# Minibinder design against an endolysin

Target endolysin: MNSKLKAILLAAGLSSAAITGAQLTDKWEGNSLSVYVDAVGVLTACRGHTSKDLKLDQIFTEQQCMEIFAKDIAKEDKQLLSLTAPVTLTHSEHAAYLSFLHWAGYGNFASSTLRKKLLAGDRVGACKELTQACSTNKQTGERVCNGWTYGTDLFGNKVRLNGLIKRRVEEQTICLSELMAGGITQ

Starting binder, 64 residues: SRERKEAVLRALRRFVENLNEDVDYSAEAHRKAIDKFLERFGQPRSDFEYIWKDGKAVEVRLRR

Co-folded model of the target and the binder:
Amino acid sequence: MNSKLKAILLAAGLSSAAITGAQLTDKWEGNSLSVYVDAVGVLTACRGHTSKDLKLDQIFTEQQCMEIFAKDIAKEDKQLLSLTAPVTLTHSEHAAYLSFLHWAGYGNFASSTLRKKLLAGDRVGACKELTQACSTNKQTGERVCNGWTYGTDLFGNKVRLNGLIKRRVEEQTICLSELMAGGITQ
Amino acid sequence: SRERKEAVLRALRRFVENLNEDVDYSAEAHRKAIDKFLERFGQPRSDFEYIWKDGKAVEVRLRR
């Protein structure tokens, strides 16, 4: 993450945990000054920013992308803290879940088994949902426990995305890091 | 227009890269995904040339 972006995030008043989460998101989302279409057909720009108003011929400046990212992260951090209250997240949990929320969105996080486990005190189980969450294939009825690694492609089918597998593994490793190291009990 | 075709080309190149890196498609599904992309943006397949490897596009450019 470049120093200008870090300074913008600091100036926005984000905690060190939220900045660590933003660094993780920046790593996995990359940055694009032009609008592109991701593997599942979603118009995307900057650091994973999606909007119904994006157009293929739209070009952003580096400064615009940094400002969009800071605004998105600040909003998502407020959402995360609201969704996880009254749990006090470790630094590592906060960073990992903020990165996951940027991708998953509010609704997916709010309804997730991950959130249910976290609020019930199962901190380790919540982290492991990133790679092990179960879902049922609506077409076959098959239940698989492959984590949050799927997108809905242009045909309406769920497809497993290699980049999401790698990202979920790193997010889970970070999520667990303070729980396994320090014996944090809530 | 030329600008629109260039914008679509840029997006199509990135889309093909993302397909090859992220999705475990058959060659048939890969080609159908490209067709779906072009349909969405109203561009004929004939505007572009493709280099294929193992049934999947690895390079795209504007047809002369």

All structures and binding effects described here were predicted by computation, and none was measured in an experiment.

## Step 1: N18→L

N18, in the binder's first helix, hydrogen-bonded to the backbone of target V37 and rested against target A39. The predicted effect of leucine was strongly positive, and this became the best design so far.

L18 gave up the hydrogen bond but lay across target Y36, D38 and A39, while binder Y25 stopped packing against target D153. Covering this stretch of the target with a nonpolar side chain was apparently worth more than the polar link.

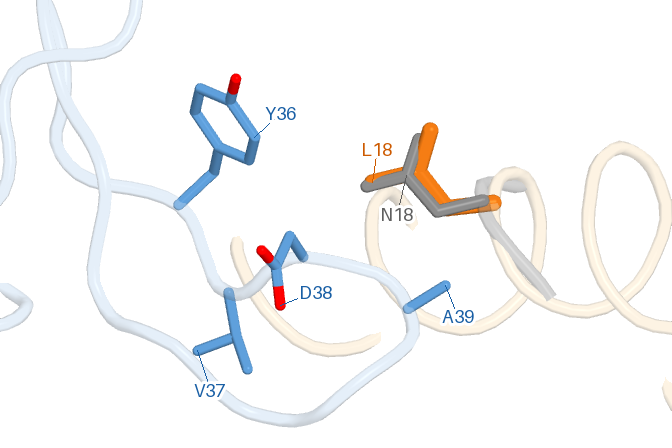
N18→L beside target Y36, V37, D38 and A39, with the old side chain in gray, the new one in orange and target residues in blue. Each close-up shows one of several predicted models, with close polar atoms joined by dashes; the text follows the consensus of the predictions, so the two can differ.

## Step 2: K36→P

K36, in the binder's second helix, leaned on target L154. Proline here was predicted to diminish binding sharply, and lysine stayed.

The variant could not be placed on the target with confidence. Proline lacks the backbone NH that a helix needs for hydrogen bonding, so it probably distorted the helix as well as removing lysine's long side chain.

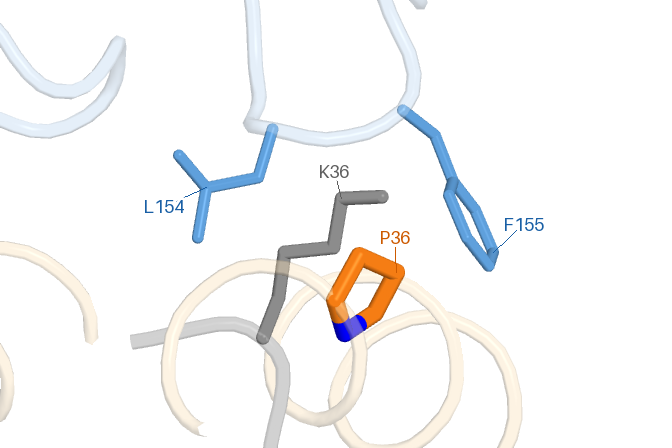
K36→P, shown with target L154 and F155.

## Step 3: F41→M

Binder F41, also in the second helix, sat against the target's hydrophobic V37, L43 and L56. With methionine, the predicted effect was strongly negative, so the change was dropped.

M41 reached only L56. Binder A7 also lost target D57 and binder F15 lost target D38, although binder R40 gained target L154. A slender, flexible chain seemed unable to fill the space as the flat ring had.

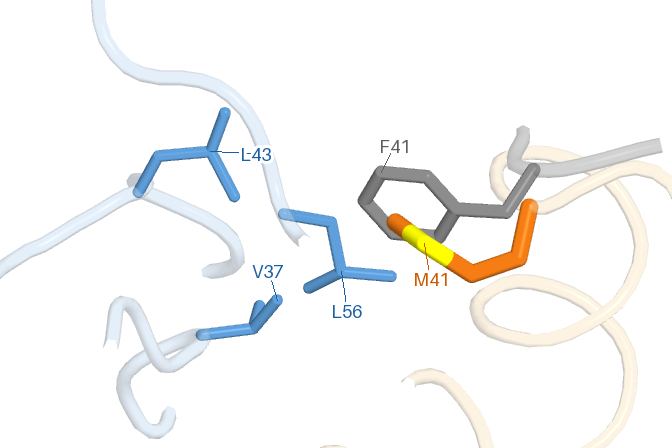
F41→M among target V37, L43 and L56.

## Step 4: A11→G

The methyl group of A11, in the binder's first helix, met target L56. Removing it was predicted to diminish binding greatly, and alanine was retained.

G11 hardly grazed L56. The likely cost was twofold: a gap opened in a close nonpolar contact, and glycine's flexibility made the helix less stable.

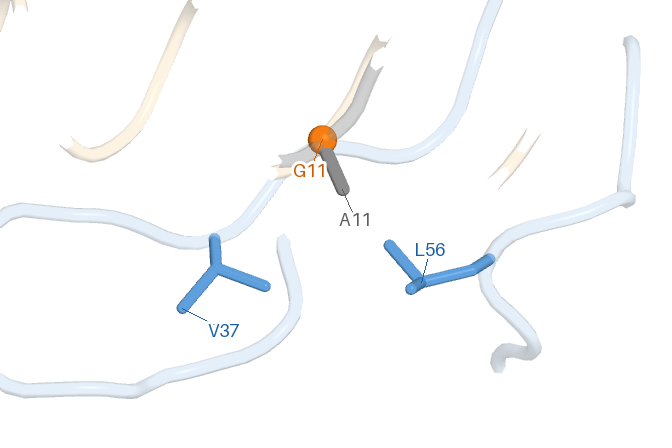
A11→G near target V37 and L56.

## Step 5: V23→I

V23, in the loop after the binder's first helix, touched target V159. The change to isoleucine was predicted to boost binding and was carried forward.

I23 kept V159 and also reached target A39 and L161. One extra carbon appeared to let it bridge nonpolar residues from separate parts of the target chain while preserving valine's branched shape.

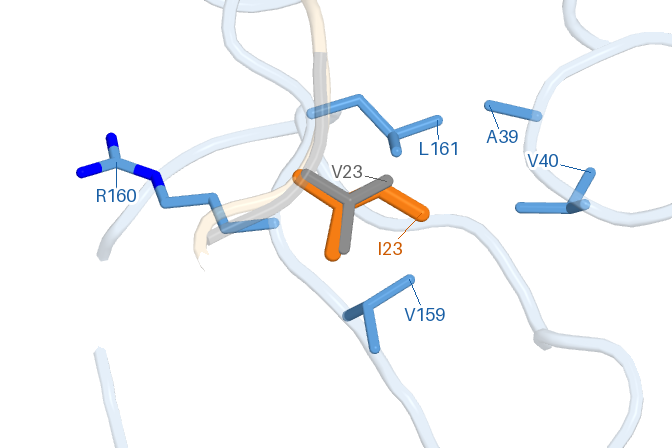
V23→I with target A39, V40, V159, R160 and L161.

## Step 6: E6→L and A7→I

Both changes fell early in the binder's first helix, where E6 had no lasting contact with the target and A7 touched target D57. Together their predicted effect was positive, and both entered the best design so far.

L6 remained clear of the target, whereas I7 lay against target L56 as well as D57. Binder V8 lost its contact with L56. The added packing by I7 was a plausible cause, but neither change was tried alone, and removing the charge at position 6 may have contributed.

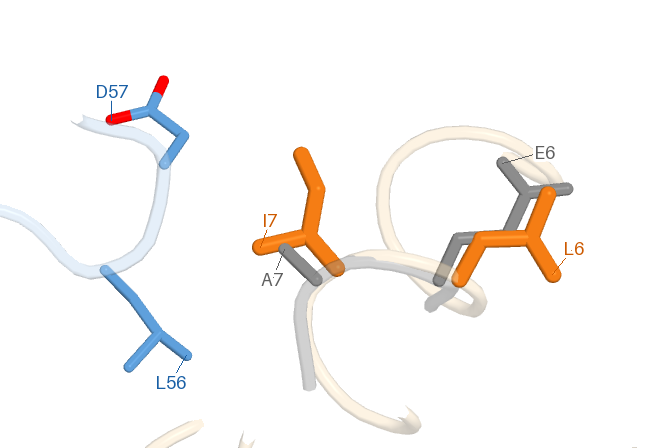
A7→I and E6→L, shown with target L56 and D57.

## Step 7: A33→L

In the binder's second helix, A33 nestled against target F155. Leucine was predicted to diminish binding by a wide margin and was not kept.

L33 touched target D153 in addition to F155, and binder Y25 gained target V159, but binder L19 and I23 both lost target A39. The larger side chain may have acted as a wedge, making a local contact at the expense of the fit farther away.

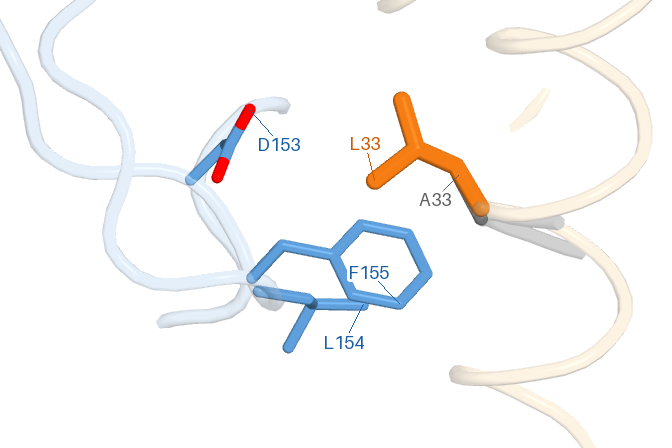
A33→L next to target D153, L154 and F155.

## Step 8: F15→D and K36→R

F15, in the binder's first helix, spanned target V37, D38, A39 and L154. In the second helix, K36 by then lay along target L154 and F155. The pair of changes had a large negative predicted effect, and both were discarded.

No reliable binding arrangement emerged. Aspartate was the likelier culprit, since it put a negative charge into a mostly nonpolar site close to target D38, while arginine preserved lysine's charge. This step could not separate their effects.

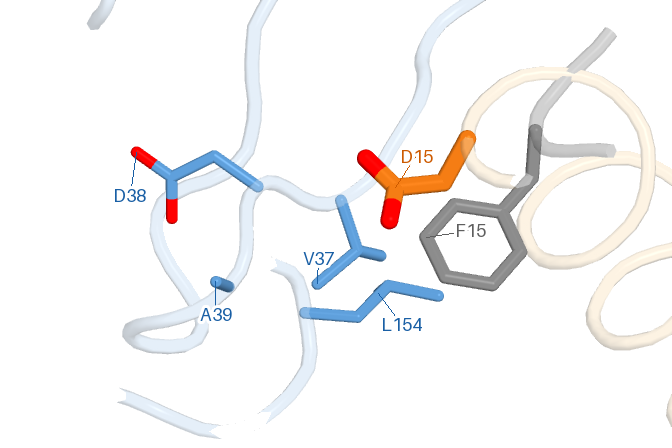
F15→D with target V37, D38, A39 and L154.

## Step 9: R14→Y and D22→N

Binder R14, in the first helix, rested on target Y36. At the end of that helix, D22 made a backbone-to-backbone hydrogen bond with target N162 and also bonded to the backbone of target G163. Predicted binding was essentially unchanged by the pair, so the best design so far stood.

Y14 still rested on Y36. N22 kept aspartate's bonds and added another from its backbone to N162, while binder E21 lost its own bond to that residue. Both replacements seemed to do much the same job as the originals, though opposing effects could have cancelled.

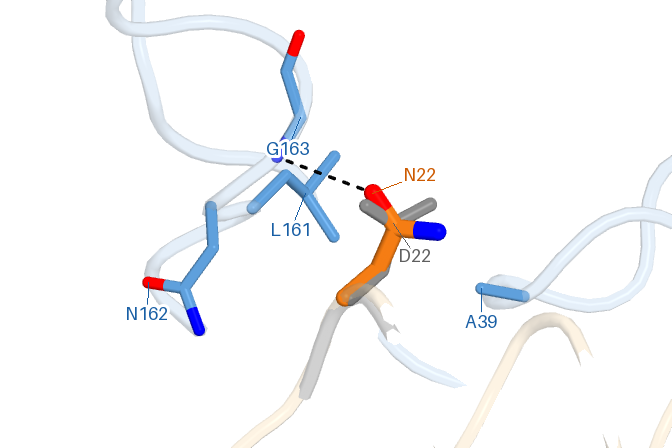
D22→N beside target A39, L161, N162 and G163.

## Step 10: F37→M

The ring of F37, in the binder's second helix, pressed on target V37. The predicted effect of methionine was negative, and phenylalanine remained.

M37 touched target V37 and L154, and binder D22 gained packing against target L161 and a bond to the backbone of target N162. However, binder F15 lost target V37 and binder L19 lost target A39. The rigid ring may have helped hold those first-helix residues in position.

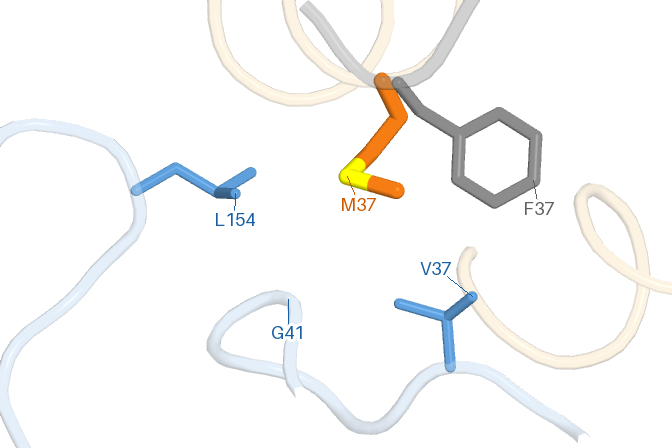
F37→M with target V37, G41 and L154.

## Step 11: F15→V

This step changed binder F15 alone, replacing the ring that covered target V37, D38, A39 and L154. Valine was predicted to diminish binding severely and was rejected.

As in step 8, the binder's placement became uncertain. Valine is nonpolar but much shorter, and it is less suited to a helix. The two results suggested that this site needed phenylalanine's bulk and reach, and that hydrophobicity alone was insufficient.

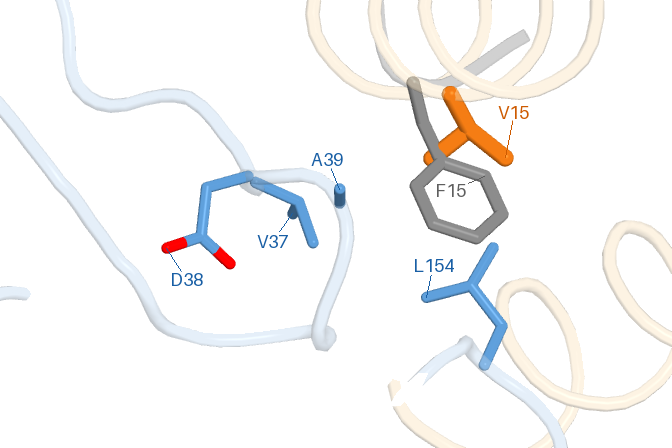
F15→V against target V37, D38, A39 and L154.

## Step 12: L19→R

L19, in the binder's first helix, made a nonpolar contact with target A39. For arginine the predicted effect was markedly negative, so leucine was kept.

R19 still touched A39 and added a hydrogen bond to its backbone. Binder D22 gained contacts with target L161 and N162, and binder Y25 traded packing on target D153 for V159. Meanwhile, binder F15 lost target L154 and binder A33 lost target F155. Accommodating a long, charged chain probably disturbed more packing than the new bonds could repay.

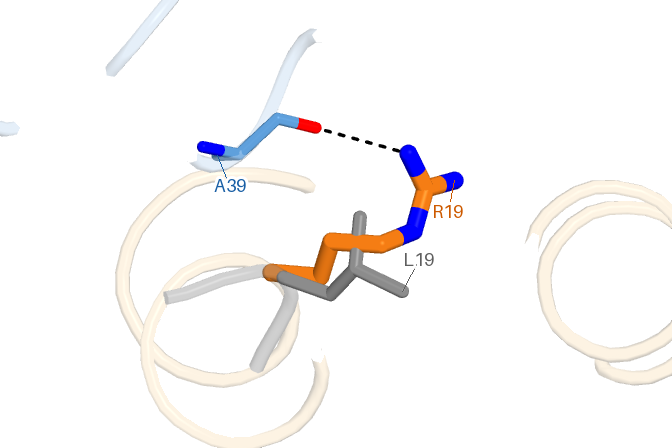
L19→R beside target A39.

## Step 13: F41→W

In the best design so far, binder F41 touched target V37 and L56 from the second helix. Tryptophan was predicted to diminish binding substantially, and the change was set aside.

The binder shifted on the target, leaving W41 without a consistent contact. Binder R10 lost its hydrogen bond to target L56, R14 left target Y36, and F15 left target V37. The double ring was presumably too large. Together with the methionine result, this pointed to a site closely matched to phenylalanine's shape.

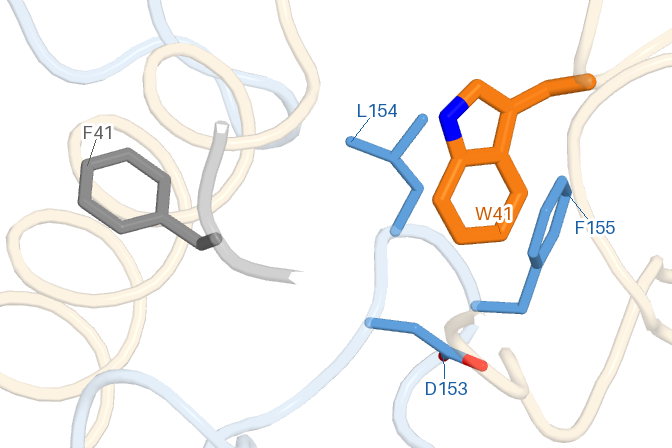
F41→W with target D153, L154 and F155, the old binder overlaid on the new pose.

## Step 14: R10→I and L18→K

Both positions lay in the binder's first helix. R10 hydrogen-bonded to the backbone of target L56, and L18 covered target Y36, D38 and A39. The combined predicted effect was negative, and neither change went forward.

I10 made no stable contact, while K18 touched the same residues as leucine had. The lost hydrogen bond, the charge introduced at a packing position, or both could have been responsible.

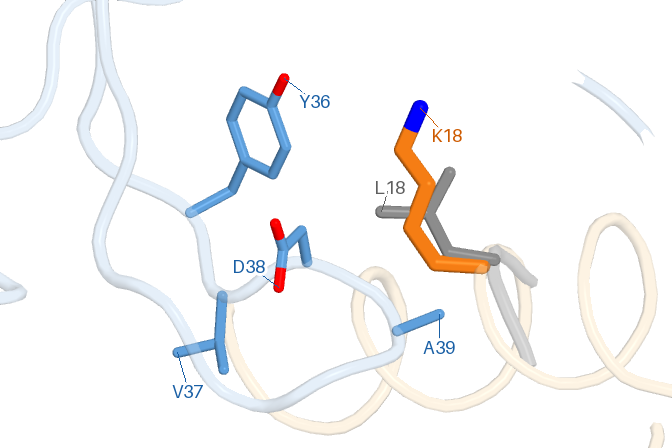
L18→K alongside target Y36, V37, D38 and A39.

## Step 15: D22→E

Binder D22 linked the end of the first helix to the backbones of target N162 and G163. Lengthening it to glutamate left predicted binding about level, and aspartate stayed.

E22 preserved those links, added a bond to the backbone of N162 and touched target A39. The contacts did not explain why these additions brought no gain. As step 9 had hinted, the position seemed tolerant, perhaps because its backbone did part of the work.

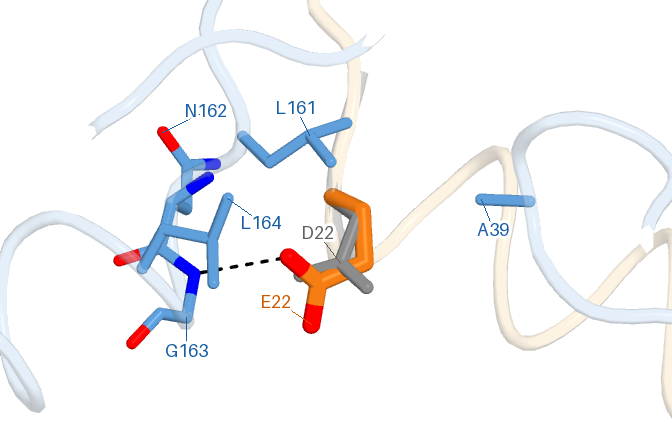
D22→E with target A39, L161, N162, G163 and L164.

## Step 16: Y25→H

From the loop between the binder's helices, Y25 hydrogen-bonded to target D153 and lay against D153 and F155. Histidine was predicted to diminish binding, so tyrosine was retained.

H25 only brushed target D153 and V159. Its smaller ring likely lacked the reach to replace either tyrosine's hydroxyl bond or its aromatic packing.

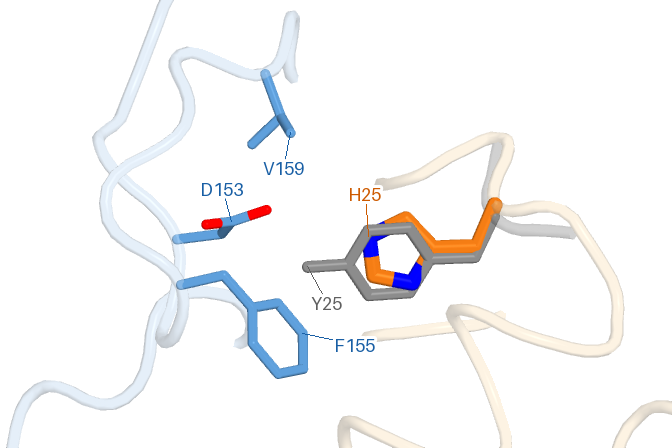
Y25→H near target D153, F155 and V159.

## The final design

The best design overall came from step 6 and carried E6→L, A7→I, N18→L and V23→I. Its modelled interface was confident, and its predicted binding was far better than that of the starting binder.

Final sequence: SRERKLIVLRALRRFVELLNEDIDYSAEAHRKAIDKFLERFGQPRSDFEYIWKDGKAVEVRLRR

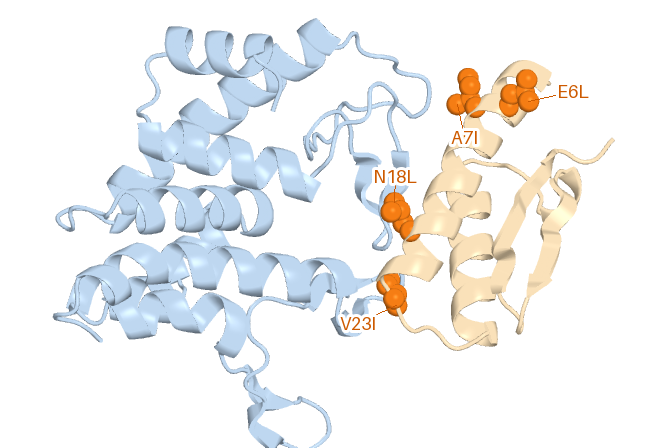
The final complex, with the target in pale blue, the binder in pale orange and the side chains that differ from the start as orange spheres.

## What this target wants from a binder

The predictions favored close nonpolar packing along target Y36 to A39 and against target L56, L154 and F155. Phenylalanine was preferred at binder positions 15, 37 and 41 over every replacement tried. Leucines at 18 and 19 and isoleucine at 23 surrounded target A39, with I23 extending to target V159 and L161. Alanine suited the close contacts at binder positions 11 and 33. Isoleucine at 7 was favored, though only tested together with leucine at 6.

Among the binder's polar contacts, the predictions supported tyrosine at 25, facing target D153. The bond from R10 to target L56 may also have helped, but was never tested alone. Position 22 accepted glutamate, and also asparagine when paired with tyrosine at 14, keeping its backbone link to target N162 throughout.

The models disfavored glycine at binder position 11, proline at 36, leucine's bulk at 33 and a resized ring at 41. Charges at the packing positions 15, 18 and 19 also accompanied predicted losses, although only 19 was isolated. Above all, they favored added contact that left the central packing intact, since several variants gained local contacts, loosened others and were predicted to bind less well.